# Side-chain requirements of a minibinder against a halobacterial CBS domain-containing protein

The site on this CBS domain-containing protein from Halobacteria posed a mixed chemical problem: a binder had to cover nonpolar helical surfaces while accommodating the charged side chains around them. The starting point was an 84-residue minibinder.

Target sequence: MPVGDLATEDVVTVDPSTTIKEIAQQFSSEGVGSVVVVEDGEPRGIVTDREIALAVGEHDDISEMTAEDVMAENPETINQNEEGFAVAKKLGEAKVRRLPVVDDDGKLVGIVTLDDVVATVGEEMTSIADVIESQSPGYSA

Starting binder sequence: SNYFLKDDEEGQEYFVDFMNAFVRVVEAYKNGASEEELSKAAADFREAFEKLKPYLSEEFVEKIIKALRKIFGDEEFVKRLLGQ

Predicted starting complex, target first:
């Protein structure tokens, strides 16, 4: 299954100048624990409640701090046309719980998690086997 | 429909390991690897699946087994993968 079909399209986003107070308010109002920082349609970073908590512990005054001040920069991403089985590998390699999904122009189109892949595991296993078989000239056991 | 009983970093690592072990089994099986290579891939898959199982519901484990039977079409080979 293409990643674009697994992903949640209604991802919560902010721009780099959004204050961490506004982000925390969005965590509450949207019921989320993270936001994607987007500039010109492209993911630039991710802010979670962890980044905000670390900022509170590290700075005397956070009132003017913004997404770009605290974000985890240059997040690993996945293209919407990649297969869902690639998500698990990228999550494990990057040691992250979610991946921004992008189109061929690098524009954000969604977010995908391990739970999305788990829900479709049988289909992903079938897709893996089909890809490997298409690359193997004619052998069968 | 939440099949994952425990959503933590350890369970995620085991799922990644399981998927990688599955890829290796399919490669060995479909490409006609030596019996030694196929047996190693099957043993590695079995170990990875056993480590993952405590994080999965019974329904989810059944889905995986059903997928294995469909993919390989060889009940004796599927039994090797499951340690049966």

All structures and binding outcomes described here were predictions, with no affinity measurements behind them.

In the starting model, binder helices 1 and 3 lay against the target's helical stretch from Leu114 to Ser136. The binder's Phe18, Phe22, Ile64, Ala67, Leu68 and Ile71 surrounded target Met125, while its N-terminal loop rested on target Val118 and Ala119. Each mutant was built on the best design so far and compared with it.

## The helical body

Gln12Leu/Val26Ala was predicted to be advantageous, and both mutations were kept. In helix 1, Gln12 had touched target Leu114, whereas Leu12 also reached Leu91, a nonpolar setting that plausibly suited leucine better than an amide. Val26 had lain against target Ala129 and Ile132, but Ala26 only grazed Ile132. Binder Lys30 now contacted that isoleucine, and binder Asp7 gained a salt bridge to target Arg97. Neither mutation could be credited alone.

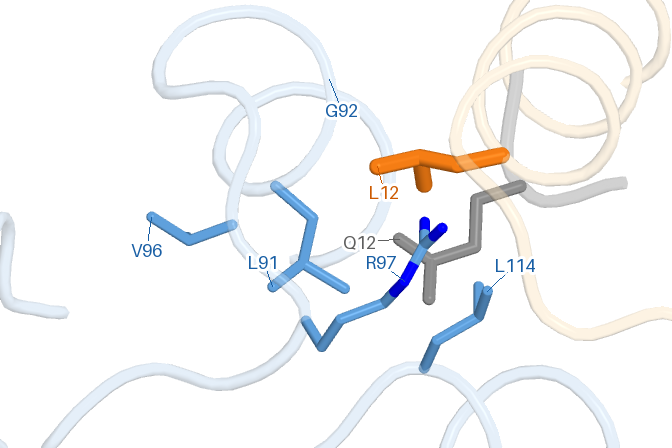
Gln12Leu, with the old side chain in gray, the new one in orange and target residues, including Leu91 and Leu114, in blue. In every panel, a dashed line is a polar contact in that particular model; a bond that most other predictions lack is treated as absent in the text.

Phe60Ile, in helix 3, was expected to enhance affinity and was carried forward. Phenylalanine had covered target Val118 and Val121, while isoleucine kept only Val118, and binder Val16 regained contact with target Ala88. The smaller side chain may have let the helices settle more comfortably, although its own contacts did not explain the gain.

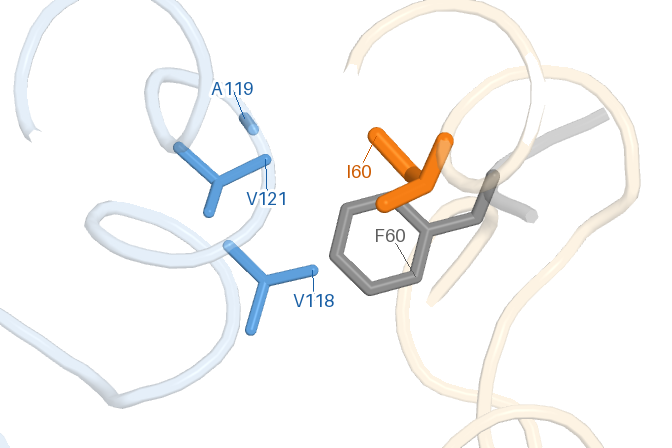
Phe60Ile beside target Val118, Ala119 and Val121.

Lys79Arg scored level with the best design so far and was not adopted. This helix 4 position kept its positive charge, and neither side chain engaged the target consistently.

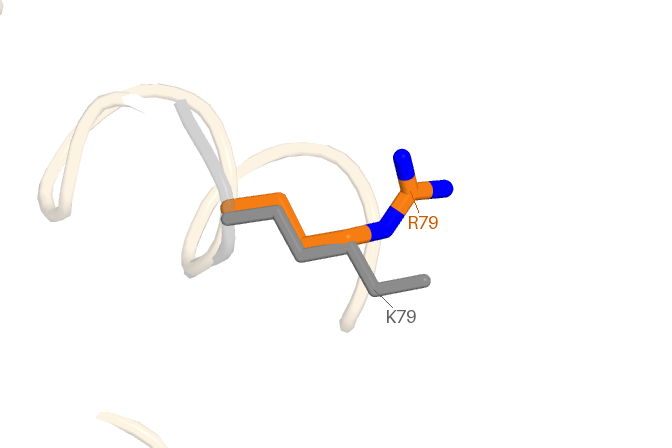
Lys79Arg, with no target residue near enough to be drawn.

## The N-terminal loop

Tyr3Phe was predicted to be tolerated but brought no gain, so tyrosine stayed. Tyr3 had contacted target Asp115 and Ala119, whereas Phe3 lay against Leu114 and Val118. Without its hydroxyl, the ring apparently exchanged one patch for another of similar value.

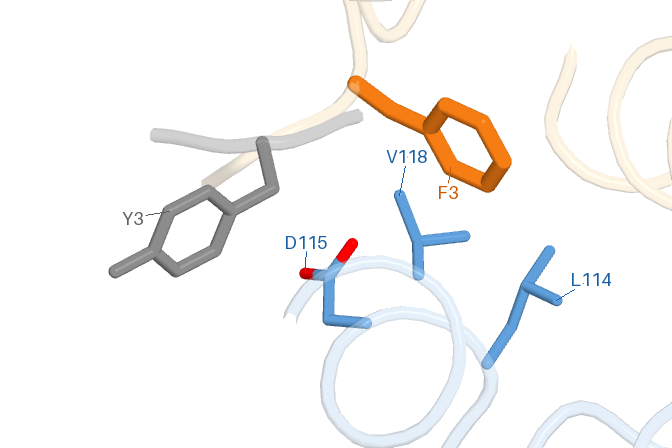
Tyr3Phe near target Leu114, Asp115 and Val118, with the old binder superimposed on the new pose.

Phe4Tyr scored above the best design so far and replaced it. Phe4 had rested on target Leu114 and Val118, but the pose shifted, and Tyr4 lay against Thr48, Arg50 and Glu51, hydrogen-bonding to Glu51. Binder Tyr3 left target Ala119 for Ile46, Thr48 and Val96, and binder Ser1 lost its hydrogen bond to target Asp115. A hydroxyl able to donate to a carboxylate probably favored this more polar location for the loop.

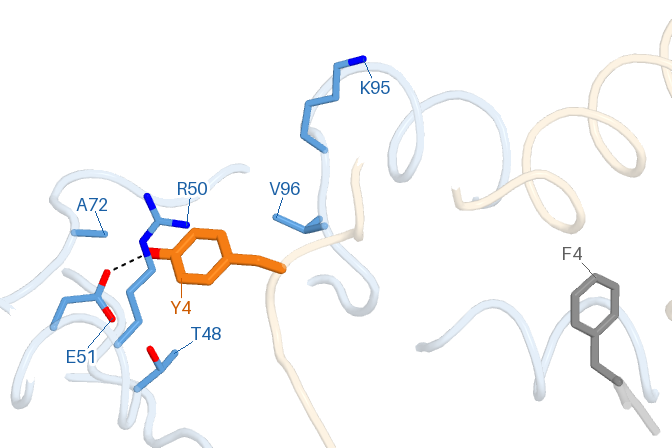
Phe4Tyr with target Thr48, Arg50 and Glu51, with the old binder superimposed on the new pose.

Glu9Asp was predicted to be neutral and was set aside. Both acids formed a salt bridge with target Arg97, suggesting that this pairing could accommodate a shorter side chain.

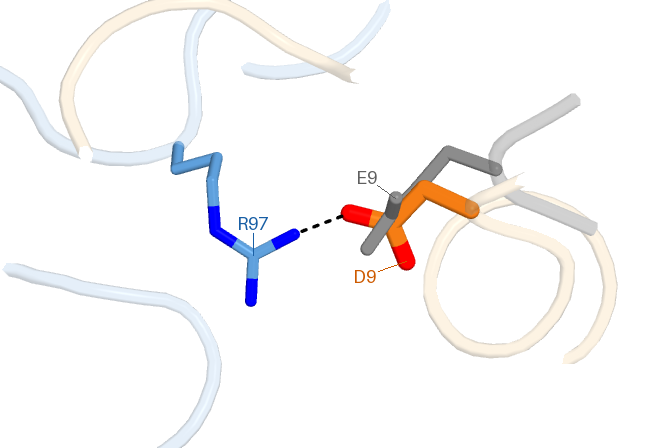
Glu9Asp beside target Arg97.

## Helix 3 and the loops

Ile64Asn/Ile71Phe was predicted to be severely damaging and was discarded. Ile64 had contacted target Val121 and Met125, and Ile71 had covered Met125, Thr126 and Ala129. The mutant could not be placed reliably on the target, so its contacts were unknown. Burial of a polar amide, crowding by the aromatic ring, or both could have been responsible.

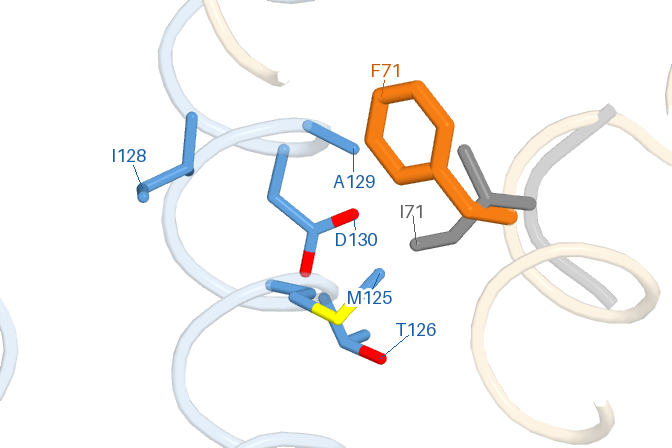
Ile71Phe near target Met125, Thr126 and Ala129, with the mutant superimposed on the earlier design's pose.

Asn2Tyr/Leu56Val scored below the best design so far and was dropped. Asn2 had lightly touched target Arg97 and Arg98, whereas Tyr2 found no lasting partner. Loop position 56 only brushed target Val118 with either side chain. Binder Tyr3 and Tyr4 both lost contact with target Thr48, and Tyr4 also lost Arg50, suggesting that one or both mutations unsettled the N-terminal loop.

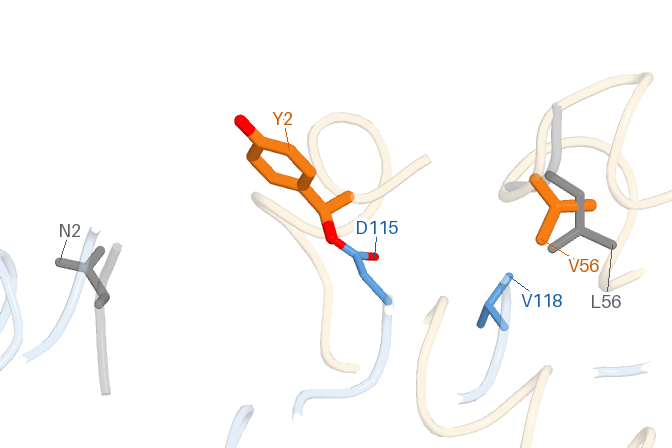
Asn2Tyr/Leu56Val with target Asp115 and Val118, with the old binder overlaid on the new pose.

Tyr3Phe/Ile71Arg was expected to reduce affinity and was not kept. Tyr3 had by now nestled against target Ile46, Thr48, Val96 and Arg98 and shared a main-chain hydrogen bond with Arg97, but Phe3 held none of these contacts. Arg71 gave up target Met125 and Thr126, stayed against Ala129, hydrogen-bonded to its backbone and formed salt bridges with Asp130 and Glu133. These polar gains evidently did not offset the losses. Because Tyr3Phe had been tolerated only before the loop moved, the arginine could not be blamed alone.

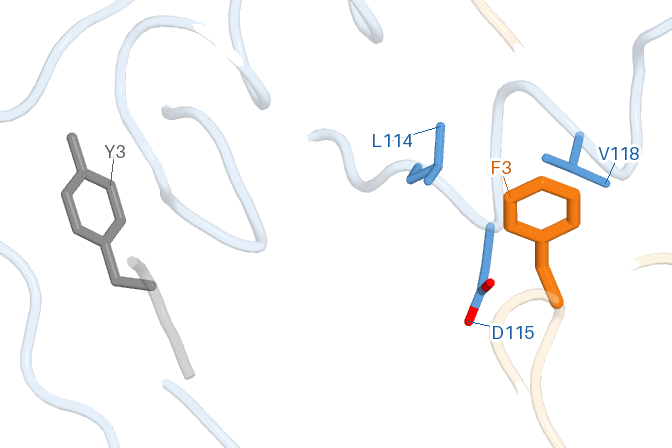
Tyr3Phe with target Leu114, Asp115 and Val118, with the old binder overlaid on the new pose.

## The face of helix 1

Lys30Trp left the predicted affinity about unchanged and was not retained. Lysine had leaned on target Ile132, whereas tryptophan lay against Ala129 and Glu133, and binder Ala26 took up contact with Ile132. The large ring seemed to redistribute packing without improving it.

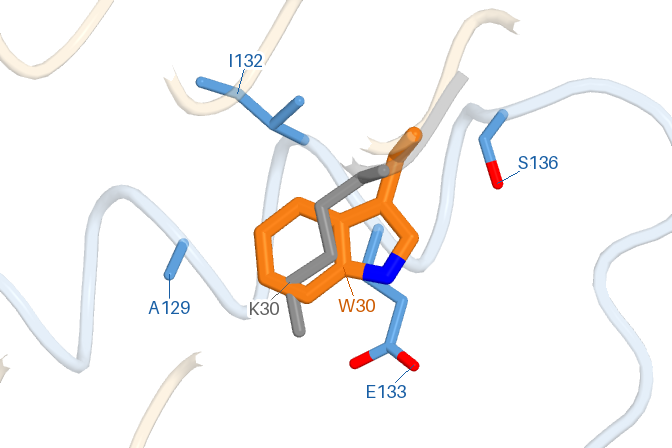
Lys30Trp among target Ala129, Ile132, Glu133 and Ser136.

Val23Thr/Lys30Gln was predicted to be advantageous and became the best design so far. Threonine, similar in shape to valine, preserved the contact with target Ile128. Gln30 kept the lysine's contact with target Ile132, added Glu133 and hydrogen-bonded to Ser136, while binder Met19 gained contact with target Glu124 and Met125. A neutral amide plausibly suited this polar end of the target helix, though neither mutation was tested separately.

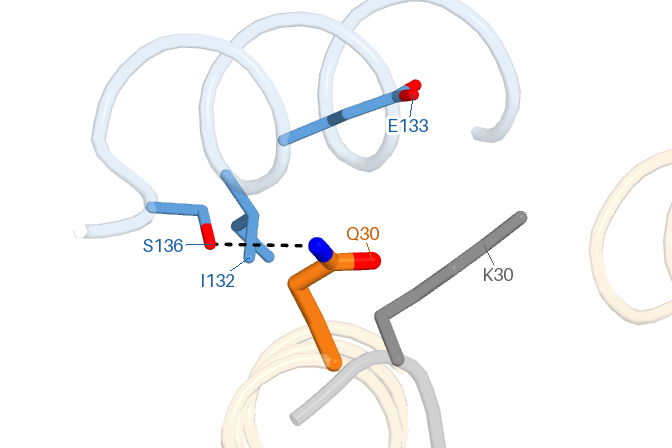
Lys30Gln beside target Ile132, Glu133 and Ser136.

Phe22Ala scored far below the best design so far and was rejected. The ring had pressed against target Met125 and Ile128, whereas alanine made no persistent contact and probably left a cavity in the nonpolar center. Binder Ile60 gained target Ala119, and binder Lys6 no longer sat close to the like-charged target Arg97, but these changes did not compensate.

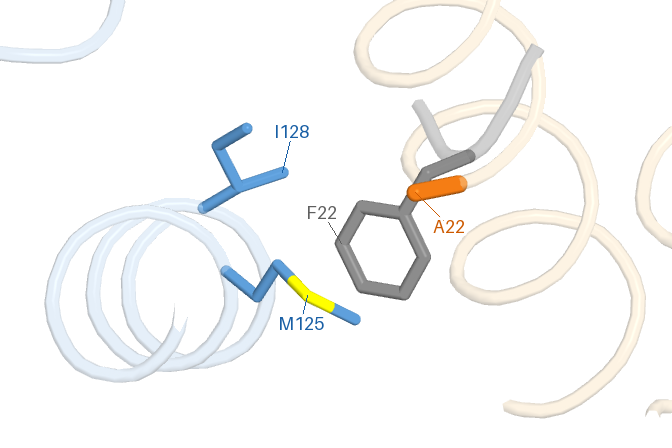
Phe22Ala opposite target Met125 and Ile128.

## Loop and helix contacts across the site

Leu5Ser/Tyr29Phe was predicted to be damaging and was not carried forward. Leu5 had lain along target Lys95, Val96 and Arg97, with a main-chain hydrogen bond to Lys95, whereas Ser5 merely skimmed Arg97. Binder Asn2 also lost its hydrogen bonds to target Ser34 and Arg98, although binder Tyr3, Tyr4 and Leu12 picked up contacts. Position 29 in helix 1 had no stable target partner in either form, making the loop mutation the likelier, but unproven, cause.

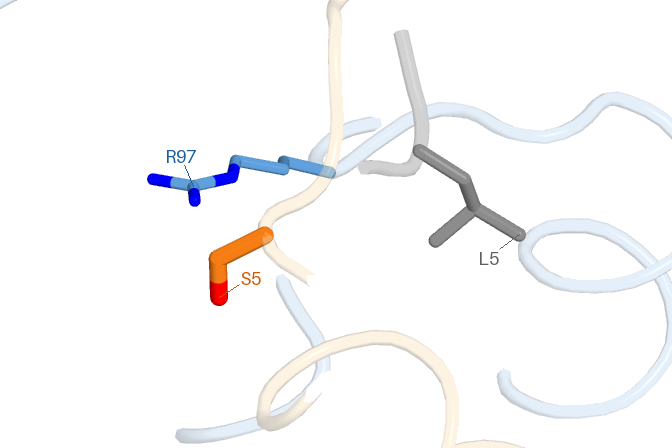
Leu5Ser near target Arg97, with the old binder superimposed on the new pose.

Thr23Ile/Ala67Trp was expected to reduce affinity sharply and was discarded. Thr23 had touched target Ile128, and Ala67 in helix 3 had fitted against Gly122 and Met125. No dependable binding pose emerged for the mutant. Alanine opposite glycine lets helices approach closely, so tryptophan may have forced them apart, although a contribution from Ile23 could not be excluded.

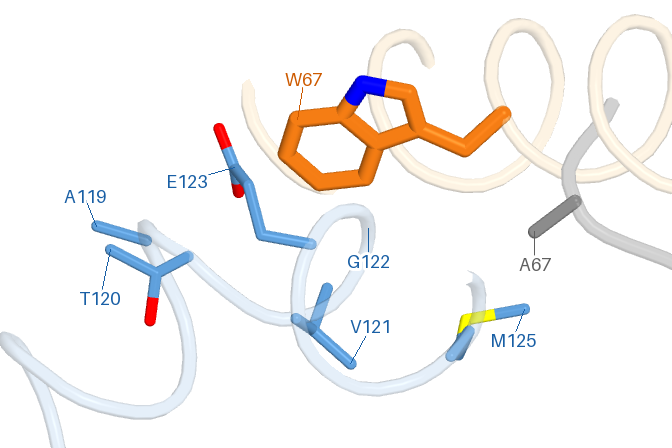
Ala67Trp with target residues including Val121, Gly122 and Met125.

Lys63Glu, in helix 3, was predicted to be tolerated, without a benefit that warranted keeping it. Lysine's hydrogen bond to the backbone of target Ala119 gave way to a marginal contact with Gly122, while binder Ile60 gained contact with Ala119. The bond was apparently either dispensable or offset by this packing.

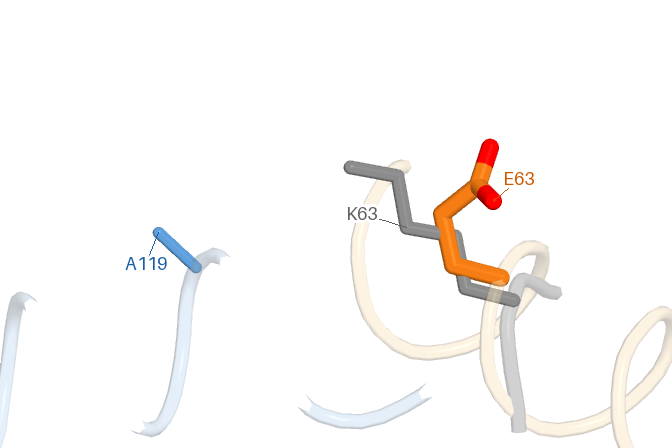
Lys63Glu beside target Ala119.

Asn2His scored on a par with the best design so far, which remained in place. Asn2 had contacted target Gly33 and Arg98, with a hydrogen bond to Ser34 and a backbone hydrogen bond to Arg98. Histidine made only glancing contact with Asp49, Arg97 and Arg98. The lost bonds presumably contributed little, perhaps because water competes for polar groups near a chain end.

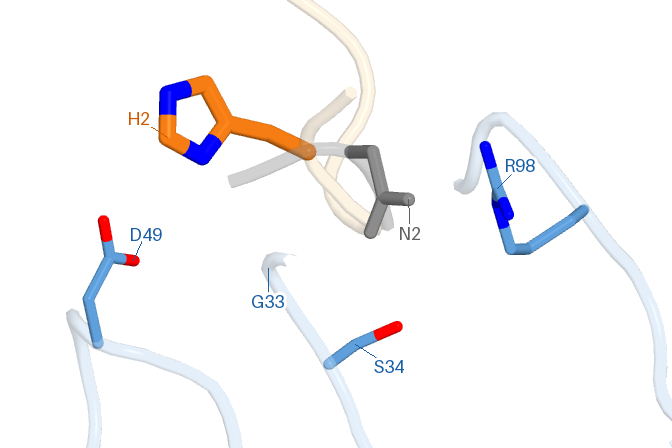
Asn2His among target Gly33, Ser34, Asp49 and Arg98.

## The interface as a whole

The best design overall carried Phe4Tyr/Gln12Leu/Val23Thr/Val26Ala/Lys30Gln/Phe60Ile. It scored far above the starting design, and its interface was predicted with confidence.

Final binder sequence: SNYYLKDDEEGLEYFVDFMNAFTRVAEAYQNGASEEELSKAAADFREAFEKLKPYLSEEIVEKIIKALRKIFGDEEFVKRLLGQ

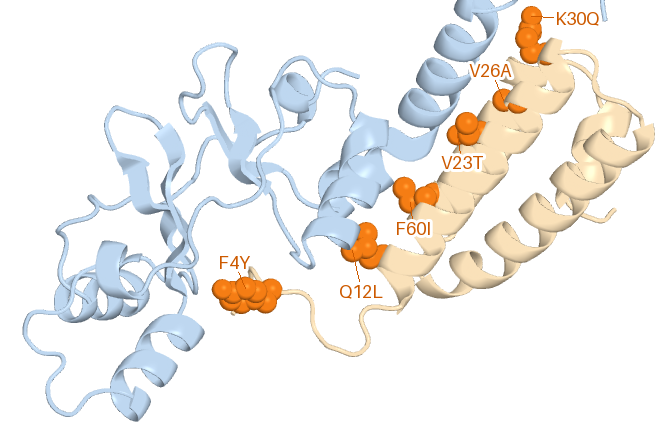
The final complex, with the target in pale blue, the binder in pale orange and side chains that differ from the start as orange spheres.

The predictions favored a closely fitted nonpolar center around target Val121, Met125 and Ile128. The large ring of binder Phe22 had the clearest support, while paired mutations suggested keeping aliphatic residues at positions 64 and 71 and a small one at 67. Isoleucine was preferred to phenylalanine at 60, and Leu12 extended the nonpolar face as part of a favorable pair. Binder Phe15, Phe18 and Leu68 also lined the interface but were never varied.

At the margins, the models favored binder Tyr4 bonding to target Glu51, with Tyr3 and Leu5 holding the loop along target Lys95 to Arg98. They also favored binder Gln30 near target Ser136, in combination with Thr23. Removing the central ring was clearly disfavored, as were mutants that put polarity or extra bulk into the core face of helix 3 or loosened the loop, even when new salt bridges formed.